# Antibody Fv mutations against Digenea LAMTOR5

The target was late endosomal/lysosomal adaptor and MAPK and MTOR activator 5 (LAMTOR5) from Digenea.

Target sequence: MFLIPSQPSYTETVIYMEKMLEDHLSSLQSQPGVTAVQCIDLDGLCLASKGPTNELSCGLLSSVYKHAQNVEDVDDFPVVVIEQDSSSVLLCRSDEVLTAIHKSKA

Starting Fv, numbered sequentially along each chain: VH: EVQLQQSGAELVRAGSSVKMSCKASGYDFTIGSMNWVKQRPGQGLEWIGYIVPSLNYVKYNEKFKGKTTLTVDKSSSTAYMQLRSLTSEDSAVYFCARVFLSPGGRLKIYWGQGTTLTVSS VL: DIQMTQTTSSLSASLGDRVTISCRASQDILRDLNWYQQKPDGTVSLLIYYASRLRSGVPSRFSGSGSGTDYSLTISNLEQEDIATYFCQQRFQTPSTFGGGTKLEIK

Modelled complex:
Amino acid sequence: MFLIPSQPSYTETVIYMEKMLEDHLSSLQSQPGVTAVQCIDLDGLCLASKGPTNELSCGLLSSVYKHAQNVEDVDDFPVVVIEQDSSSVLLCRSDEVLTAIHKSKA
Amino acid sequence: EVQLQQSGAELVRAGSSVKMSCKASGYDFTIGSMNWVKQRPGQGLEWIGYIVPSLNYVKYNEKFKGKTTLTVDKSSSTAYMQLRSLTSEDSAVYFCARVFLSPGGRLKIYWGQGTTLTVSS
Amino acid sequence: DIQMTQTTSSLSASLGDRVTISCRASQDILRDLNWYQQKPDGTVSLLIYYASRLRSGVPSRFSGSGSGTDYSLTISNLEQEDIATYFCQQRFQTPSTFGGGTKLEIK
């Protein structure tokens, strides 16, 4: 296990790169409110997913993330939150991949 | 301390295959990706591809897809690159390079010392 | 594929000089650009990532700037140890591609 940078907004968004992808996605999906998780390469290819998804395509999510990195006065590797009426999507980058975490709103 | 120790220089015949290694130490091998880069004398650098050990995921530069195979052995913390059907165009120095995001979101890239491949006709 | 162009292949300068090395991408790469130093012995190391972020341990006389398609690396107060070839790289999309390199020599 390695230390993951703390992000003040999201206490359980830490990505454990020491485990198989399936273990990482399962751990993230088991957190409260999380309905689905996706792993996406930075060219927009969906690598794996757990749970019901398809509200936003992997290509769109990767493009959104890349543009967010270009916003002035933001961290080099931000956590991006997409708010929707009934849900939200958190985008976190780890190395060559992007993790999308889908959360329900009550 | 992160170290990438690459296998020694190779002299091989055209038409054969070669498998070179990149042994990692000083970090958790399953964190990040291992990239491979080709440098021919007097020419620039070409990205060959990467392997993400934690995902068992390989992405190739299309130019090298039929030429190369990238693998890892997690138990020995070693990445491998196999080149097949060698020609004189494959004579080059080959680097492995580890890429990861450290705590704090800072990008870290460490290069091996390079492996010189000479293909004789 | 994204083409990366370093139009200056070699550059001579004196100790203490300020030098600037240019790199141009064939399309917008949203600042996803690295600079590498390759010493004469072949050793390669990262200097700058994301166009302007200095890697930990790299002297502050190195700086990077640029956006869109045009990027530069600046070395202020040139030192003997800066004799090297400098490469830019985009990691915005695969295949990742490098510039042709700029060889820096001390006069």
């Amino acid at each position: 296990m390695f230390l993951i940078p703390s992000q003040p907004s999201y206490t359980e968004t830490v990505i454990y790169m020491e485990k198989m992808l399936e273990d990482h996605l399962s751990s993230l999906q088991s957190q409260p409110g999380v309905t689905a998780v996706q792993c996406i390469d930075l060219d927009g290819l969906c690598l794996a997913s757990k749970g019901p998804t398809n509200e936003l395509s992997c290509g769109l999510l990767s493009s959104v993330y890349k543009h967010a990195q270009n916003v002035e006065d933001v961290d080099d590797f931000p956590v991006v939150v997409i708010e929707q009426d009934s849900s939200s999507v958190l985008l976190c980058r780890s190395d060559e991949v992007l993790t999308a975490i889908h959360k329900s709103k009550a | 301390e992160v170290q990438l120790q690459q296998s020694g220089a190779e002299l091989v015949r055209a038409g054969s295959s070669v498998k070179m290694s990149c042994k990692a130490s000083g970090y958790d091998f399953t964190i990040g990706s291992m990239n491979w880069v080709k440098q021919r004398p007097g020419q620039g650098l070409e990205w060959i591809g990467y392997i993400v050990p934690s995902l068992n995921y390989v992405k190739y530069n299309e130019k090298f897809k039929g030429k190369t195979t990238l693998t890892v052995d997690k138990s020995s913390s070693t990445a491998y690159m196999q080149l097949r059907s060698l020609t004189s165009e494959d004579s080059a120095v080959y680097f492995c390079a580890r890429v990861f995001l450290s705590p704090g979101g800072r990008l870290k890239i460490y290069w091996g010392q390079g492996t010189t491949l000479t293909v004789s006709s | 594929d994204i083409q990366m162009t370093q139009t200056t292949s070699s550059l001579s300068a004196s100790l203490g000089d300020r030098v600037t090395i240019s790199c141009r991408a064939s399309q917008d790469i949203l600042r996803d650009l690295n600079w590498y130093q390759q010493k004469p012995d072949g050793t390669v190391s990262l200097l700058i990532y994301y166009a302007s972020r200095l890697r930990s341990g790299v002297p502050s006389r190195f700086s990077g700037s640029g956006s869109g398609t045009d990027y530069s690396l600046t070395i202020s107060n040139l030192e003997q140890e800066d004799i090297a070839t400098y490469f830019c790289q985009q990691r915005f999309q695969t295949p990742s591609t490098f510039g042709g390199g700029t060889k820096l020599e001390i006069k």

Every structure and binding outcome described here came from computation, and none was measured experimentally.

## Heavy-chain Y50→E

Heavy-chain Y50, in CDR-H2, packed against E96 in a target loop. The mutant's predicted affinity sank far below that of the starting design, which remained the incumbent.

No reliable binding pose emerged. The mutation probably both removed a useful aromatic surface and put a negative charge beside the acidic target residue E96.

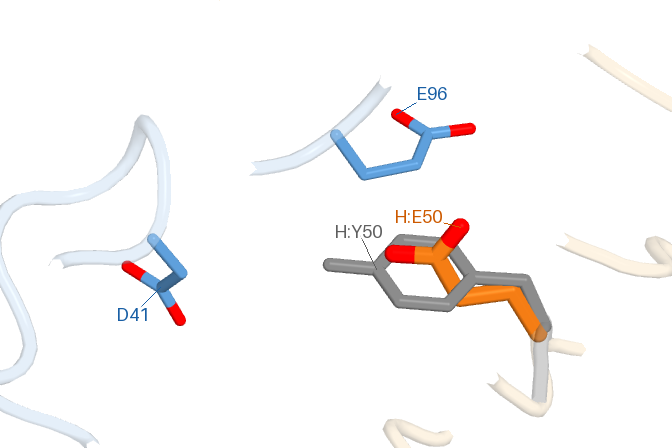
Heavy-chain Y50→E laid onto the earlier pose near target D41 and E96, with the old side chain gray, the new one orange and target residues blue. These views use one predicted model apiece and draw its polar contacts as dashes; a bond that most other predictions lack is treated as absent in the text.

## Heavy-chain P103→V

Heavy-chain P103, in CDR-H3, had no consistent contact with the target. The mutant was predicted to bind less tightly than the incumbent and was dropped.

Its placement on the target was uncertain, and no lost proline contact could explain the decline. An indirect effect on loop shape was possible.

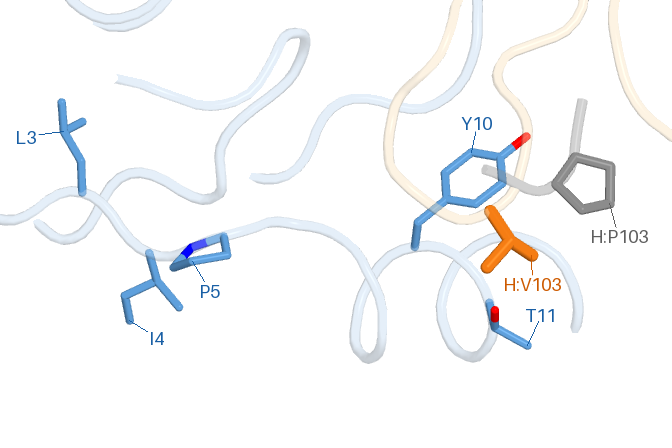
Heavy-chain P103→V with target L3, I4, P5, Y10 and T11.

## Light-chain L30→Q

Light-chain L30, in CDR-L1, lay against the target's helical residues K66, H67 and N70. The mutant's modelled grip was far looser than before, so leucine stayed.

The model gave no dependable pose. Although these target residues have polar ends, their carbon atoms offer a packing surface, which probably suited compact, branched leucine better than a flexible amide.

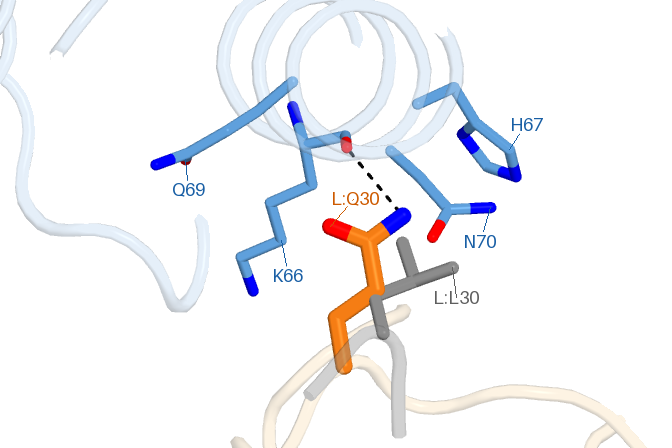
Light-chain L30→Q with target K66, H67, Q69 and N70.

## Heavy-chain P103→R

This mutation put a long, positive side chain in place of heavy-chain P103, which had no regular partner on the target. The mutant was a better predicted binder and became the incumbent.

Arginine made no lasting contact either, but the pose moved. Heavy-chain L55 gained packing with target V97 and heavy-chain Y57 with target D41, while heavy-chain L101 left target S94. The benefit seemed indirect, perhaps through loop shape or attraction to an acidic surface. Given the valine result, removing proline was apparently not enough.

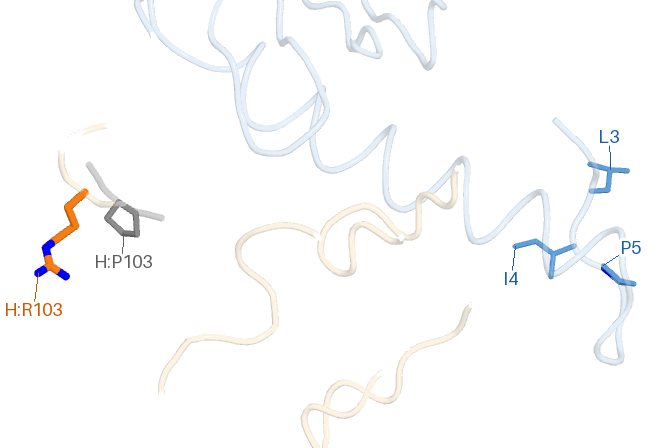
Heavy-chain P103→R with target L3, I4 and P5.

## Heavy-chain N56→D

Heavy-chain N56, in CDR-H2, rested on M20 in a target helix. The mutant's computed affinity fell far below the incumbent's, and it was discarded.

No trustworthy pose was found. Aspartate is nearly the same size as asparagine, so charge was the likelier problem: a carboxylate is costly to strip of water, and methionine offers no compensating partner.

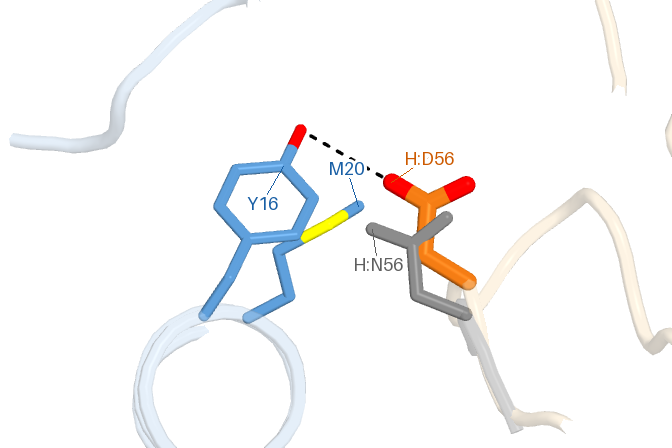
Heavy-chain N56→D with target Y16 and M20.

## Heavy-chain G32→K

Heavy-chain G32, in CDR-H1, hydrogen-bonded through its backbone to target D95. The modelled complex held together far less tightly with lysine, and glycine was retained.

The mutant had no convincing pose. Lysine might seem a natural partner for aspartate, but this close backbone approach probably left little room for a large side chain or depended on glycine's flexibility.

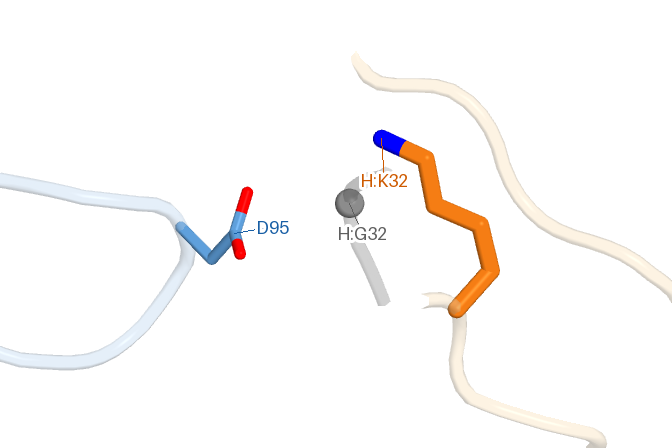
Heavy-chain G32→K laid onto the earlier pose beside target D95.

## Light-chain L30→F

Here an aromatic ring replaced light-chain L30, which still packed against target K66, H67 and N70. The mutant's predicted grip was much looser than the incumbent's, and it was set aside.

Again the model could not place the antibody with confidence. With both glutamine and phenylalanine faring badly, the site appeared to need leucine's size and shape as well as its nonpolar character.

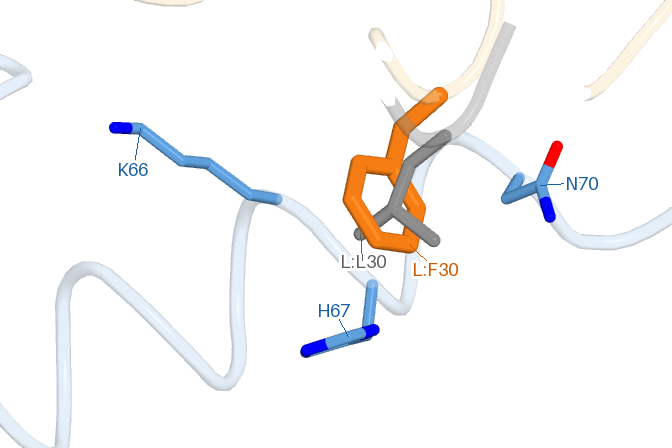
Light-chain L30→F with target K66, H67 and N70.

## Light-chain R53→K

Light-chain R53, in CDR-L2, packed and formed a salt bridge with target D76, and hydrogen-bonded to the backbone of target V74. The mutant was predicted to be about as good a binder as the incumbent, which kept its place.

Lysine held no consistent contact and the pose shifted. Light-chain Y49 lost its hold on target D76, and heavy-chain Y57 stopped packing on target D41. The contacts did not explain the level outcome, which suggested that those around D76 were partly dispensable.

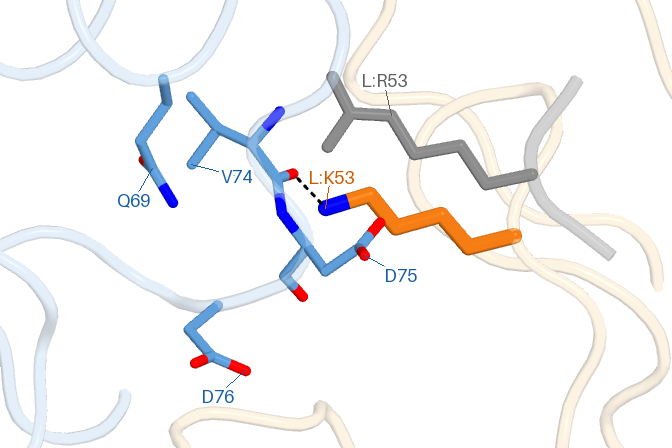
Light-chain R53→K with target Q69, V74, D75 and D76.

## Heavy-chain L101→K

Heavy-chain L101, in CDR-H3, packed against F77 in a target loop. The mutant's predicted affinity rose above the incumbent's, and it was carried forward.

Lysine kept the F77 contact, presumably through its carbon chain. Heavy-chain L107 gained a backbone hydrogen bond to target D76, while light-chain R53 stopped packing there. The positive charge may have suited the nearby target acids, such as D95, although lysine showed no salt bridge.

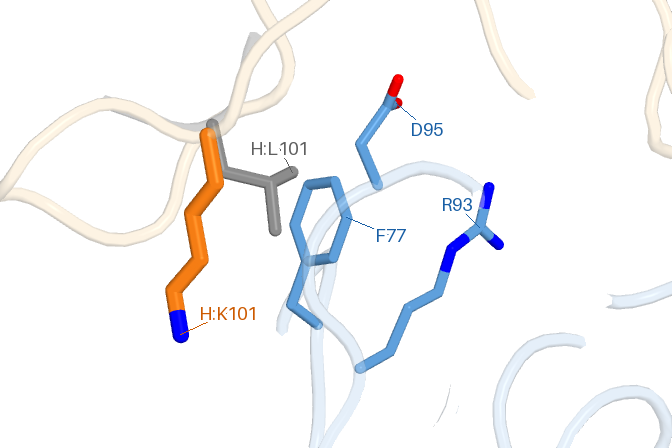
Heavy-chain L101→K with target F77, R93 and D95.

## Light-chain R91→K + F92→E + Q93→T

All three positions lay in CDR-L3. Light-chain R91 formed a salt bridge with target E96 while sitting near the like-charged target R93. Light-chain F92 packed on target K66 and bonded to it through the backbone, and light-chain Q93 only grazed target D43. The mutant was expected to bind less tightly than the incumbent and was not kept.

Light-chain K91 merely brushed target E96, and light-chain T93 stayed marginal. Light-chain E92 kept the backbone bond but traded packing for a salt bridge with target K66. Light-chain Y50 gained a hydrogen bond to target R93, while light-chain L30, R53 and T94 lost contacts with target K66, V74 and D43, respectively. The new polar contacts apparently did not repay the losses, though no single mutation could be blamed.

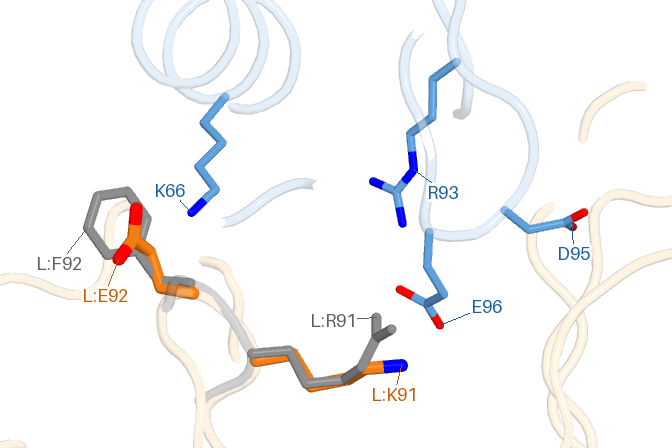
Light-chain R91→K + F92→E with target K66, R93, D95 and E96.

## Heavy-chain I31→D + L55→I + V99→A

In the incumbent, heavy-chain I31 of CDR-H1 had no consistent target contact. Heavy-chain L55 of CDR-H2 packed on target L21 and V97, and heavy-chain V99 of CDR-H3 skimmed target E96. The mutant's modelled grip was tighter than before, making it the new incumbent.

Heavy-chain D31 and A99 made only glancing contact with target D95 and E96, respectively. Heavy-chain I55 kept its nonpolar packing on target L21 but left target V97, and heavy-chain S33 and V52 stopped packing on target E96. These changes did not account for the gain, which could be credited only to the combination.

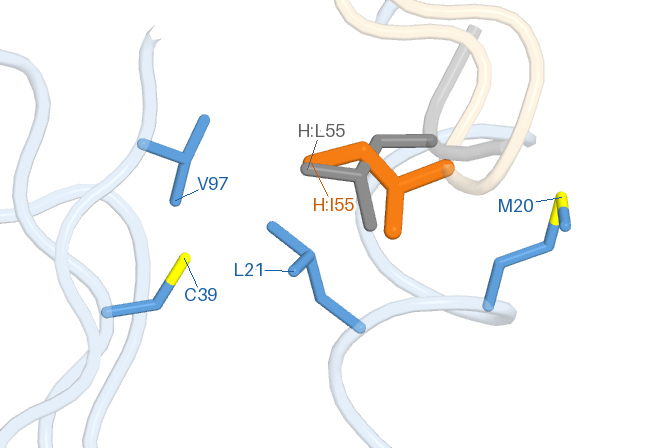
Heavy-chain L55→I with target M20, L21, C39 and V97.

## Heavy-chain V58→F + K101→D + R106→I

Heavy-chain V58, in CDR-H2, had no regular target partner. In CDR-H3, heavy-chain K101 packed on target F77, and heavy-chain R106 lightly touched target D76 and F77. The mutant was a far worse predicted binder, leaving the incumbent unchanged.

Heavy-chain F58 reached target T13, and heavy-chain I106 only grazed target D76. Heavy-chain D101 packed on target F77 and D95, bringing its charge close to that aspartate. The pose moved, costing heavy-chain V52 its packing on target D95 and heavy-chain L107 its bond to target D76. Removing positive charges and adding an acid beside these acidic loops was a plausible cause, but the mutations were not separated.

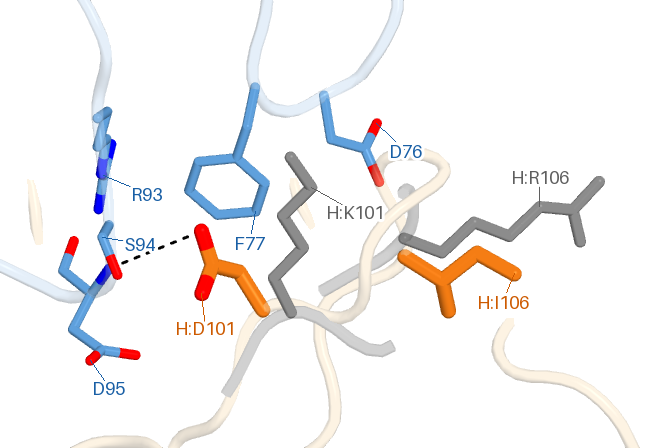
Heavy-chain K101→D + R106→I with target D76, F77, R93, S94 and D95.

## Heavy-chain K101→L + light-chain F92→D + T94→S

Heavy-chain K101 lay on target F77, and light-chain F92 packed and backbone-bonded to target K66. Light-chain T94, in CDR-L3, packed on target D43 and hydrogen-bonded to it through both backbone and side chain. The mutant's computed affinity dropped far below the incumbent's, and none of the mutations was kept.

Heavy-chain L101 still touched target F77. Light-chain D92 kept the backbone bond and swapped packing for a salt bridge with target K66. Light-chain S94 preserved the hydrogen bonds but, lacking threonine's methyl group, lost the packing. The pose shifted, and heavy-chain V52 left target D95. Undoing the earlier lysine gain and thinning the CDR-L3 packing may both have contributed.

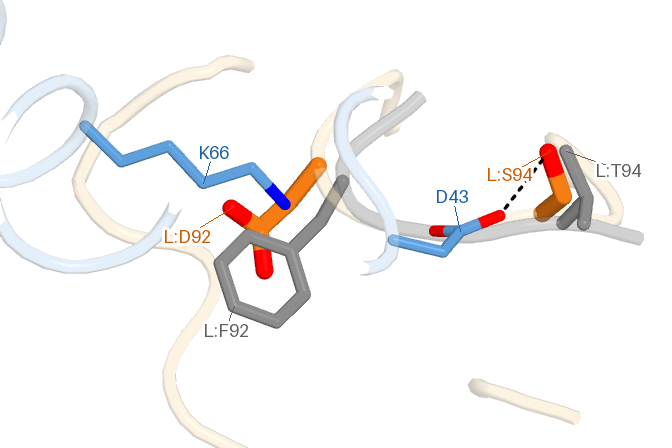
Light-chain F92→D + T94→S with target D43 and K66.

## Heavy-chain G32→H + K101→M + light-chain Y49→N

Heavy-chain G32 made its backbone bond to target D95, and heavy-chain K101 packed on target F77. Light-chain Y49, a framework residue, packed against and hydrogen-bonded to target D76. The complex was predicted to be less tight than the incumbent's, so the mutant was dropped.

Heavy-chain H32 had only slight contact with target D95, heavy-chain M101 kept the packing on target F77, and light-chain N49 retained just the hydrogen bond. In the altered pose, heavy-chain S33 switched its hydrogen bonding from target E96 to D95, while heavy-chain V52 and N56 lost packing on target D95 and Y16, respectively. Crowding at the former glycine, lost charge and lost aromatic surface were all possible causes.

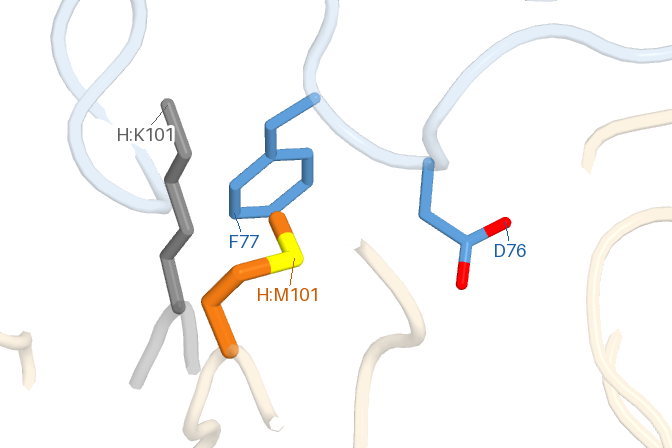
Heavy-chain K101→M with target D76 and F77.

## Heavy-chain A99→S

Heavy-chain A99 sat at the fringe of target E96. The mutant's predicted grip was about the same as before, and alanine stayed.

Serine only brushed target D95, and heavy-chain N56 lost its packing on target Y16. The added hydroxyl found no steady partner, which probably explained its small effect.

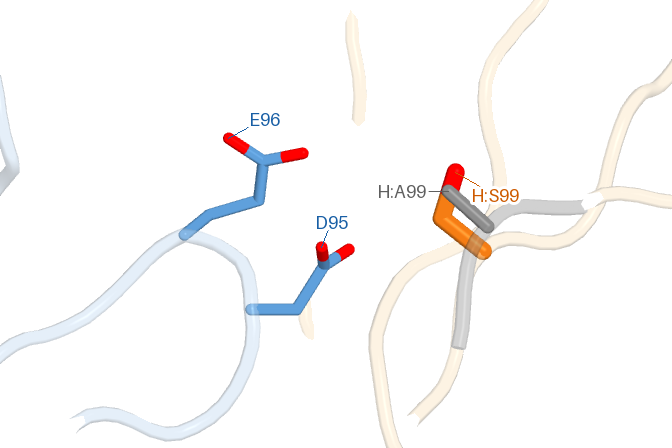
Heavy-chain A99→S with target D95 and E96.

## The resulting design

The best design carried heavy-chain I31→D + L55→I + V99→A + L101→K + P103→R, with the light chain unchanged. It was predicted to bind far better than the start, with moderate confidence in the modelled interface.

Final sequence: VH: EVQLQQSGAELVRAGSSVKMSCKASGYDFTDGSMNWVKQRPGQGLEWIGYIVPSINYVKYNEKFKGKTTLTVDKSSSTAYMQLRSLTSEDSAVYFCARAFKSRGGRLKIYWGQGTTLTVSS VL: DIQMTQTTSSLSASLGDRVTISCRASQDILRDLNWYQQKPDGTVSLLIYYASRLRSGVPSRFSGSGSGTDYSLTISNLEQEDIATYFCQQRFQTPSTFGGGTKLEIK

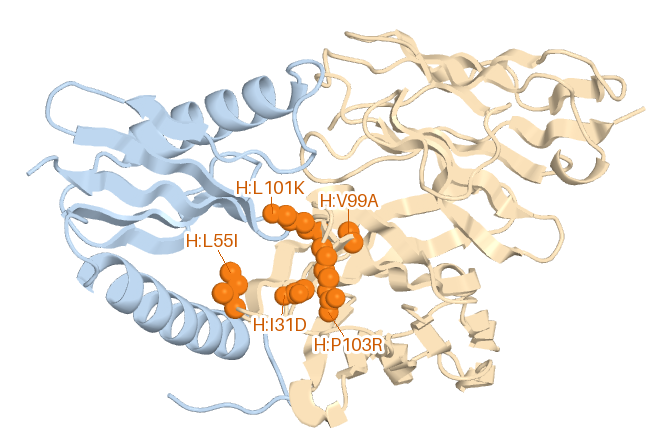
The whole final complex, with the target pale blue, the binder pale orange and side chains that differ from the start as orange spheres.

## What the predictions favored for this target

Around target D95 and E96, the predictions favored heavy-chain G32 for a close backbone approach, heavy-chain S33 for hydrogen bonding, aromatic heavy-chain Y50 for packing and light-chain R91 for a salt bridge. Target D41 and D43 were held by heavy-chain Y57 and K59 and light-chain T94, although their individual importance was not isolated.

The target's helices favored well-fitted, uncharged side chains: leucine at light-chain 30 and, less certainly, phenylalanine at light-chain 92 near K66, with asparagine at heavy-chain 56 and a branched aliphatic residue at heavy-chain 55 near M20 and L21. In CDR-H3, long positive residues were preferred at heavy-chain 101, against target F77, and at heavy-chain 103, despite its lack of steady contact. Light-chain 53 tolerated either arginine or lysine, and heavy-chain 99 alanine or serine.

The predictions argued against acids at heavy-chain 50 and 56, bulk at heavy-chain 32, valine at heavy-chain 103, and glutamine or phenylalanine at light-chain 30. Acids at heavy-chain 101 and light-chain 92 appeared only in combinations predicted to bind worse, even when the latter formed a new salt bridge with target K66.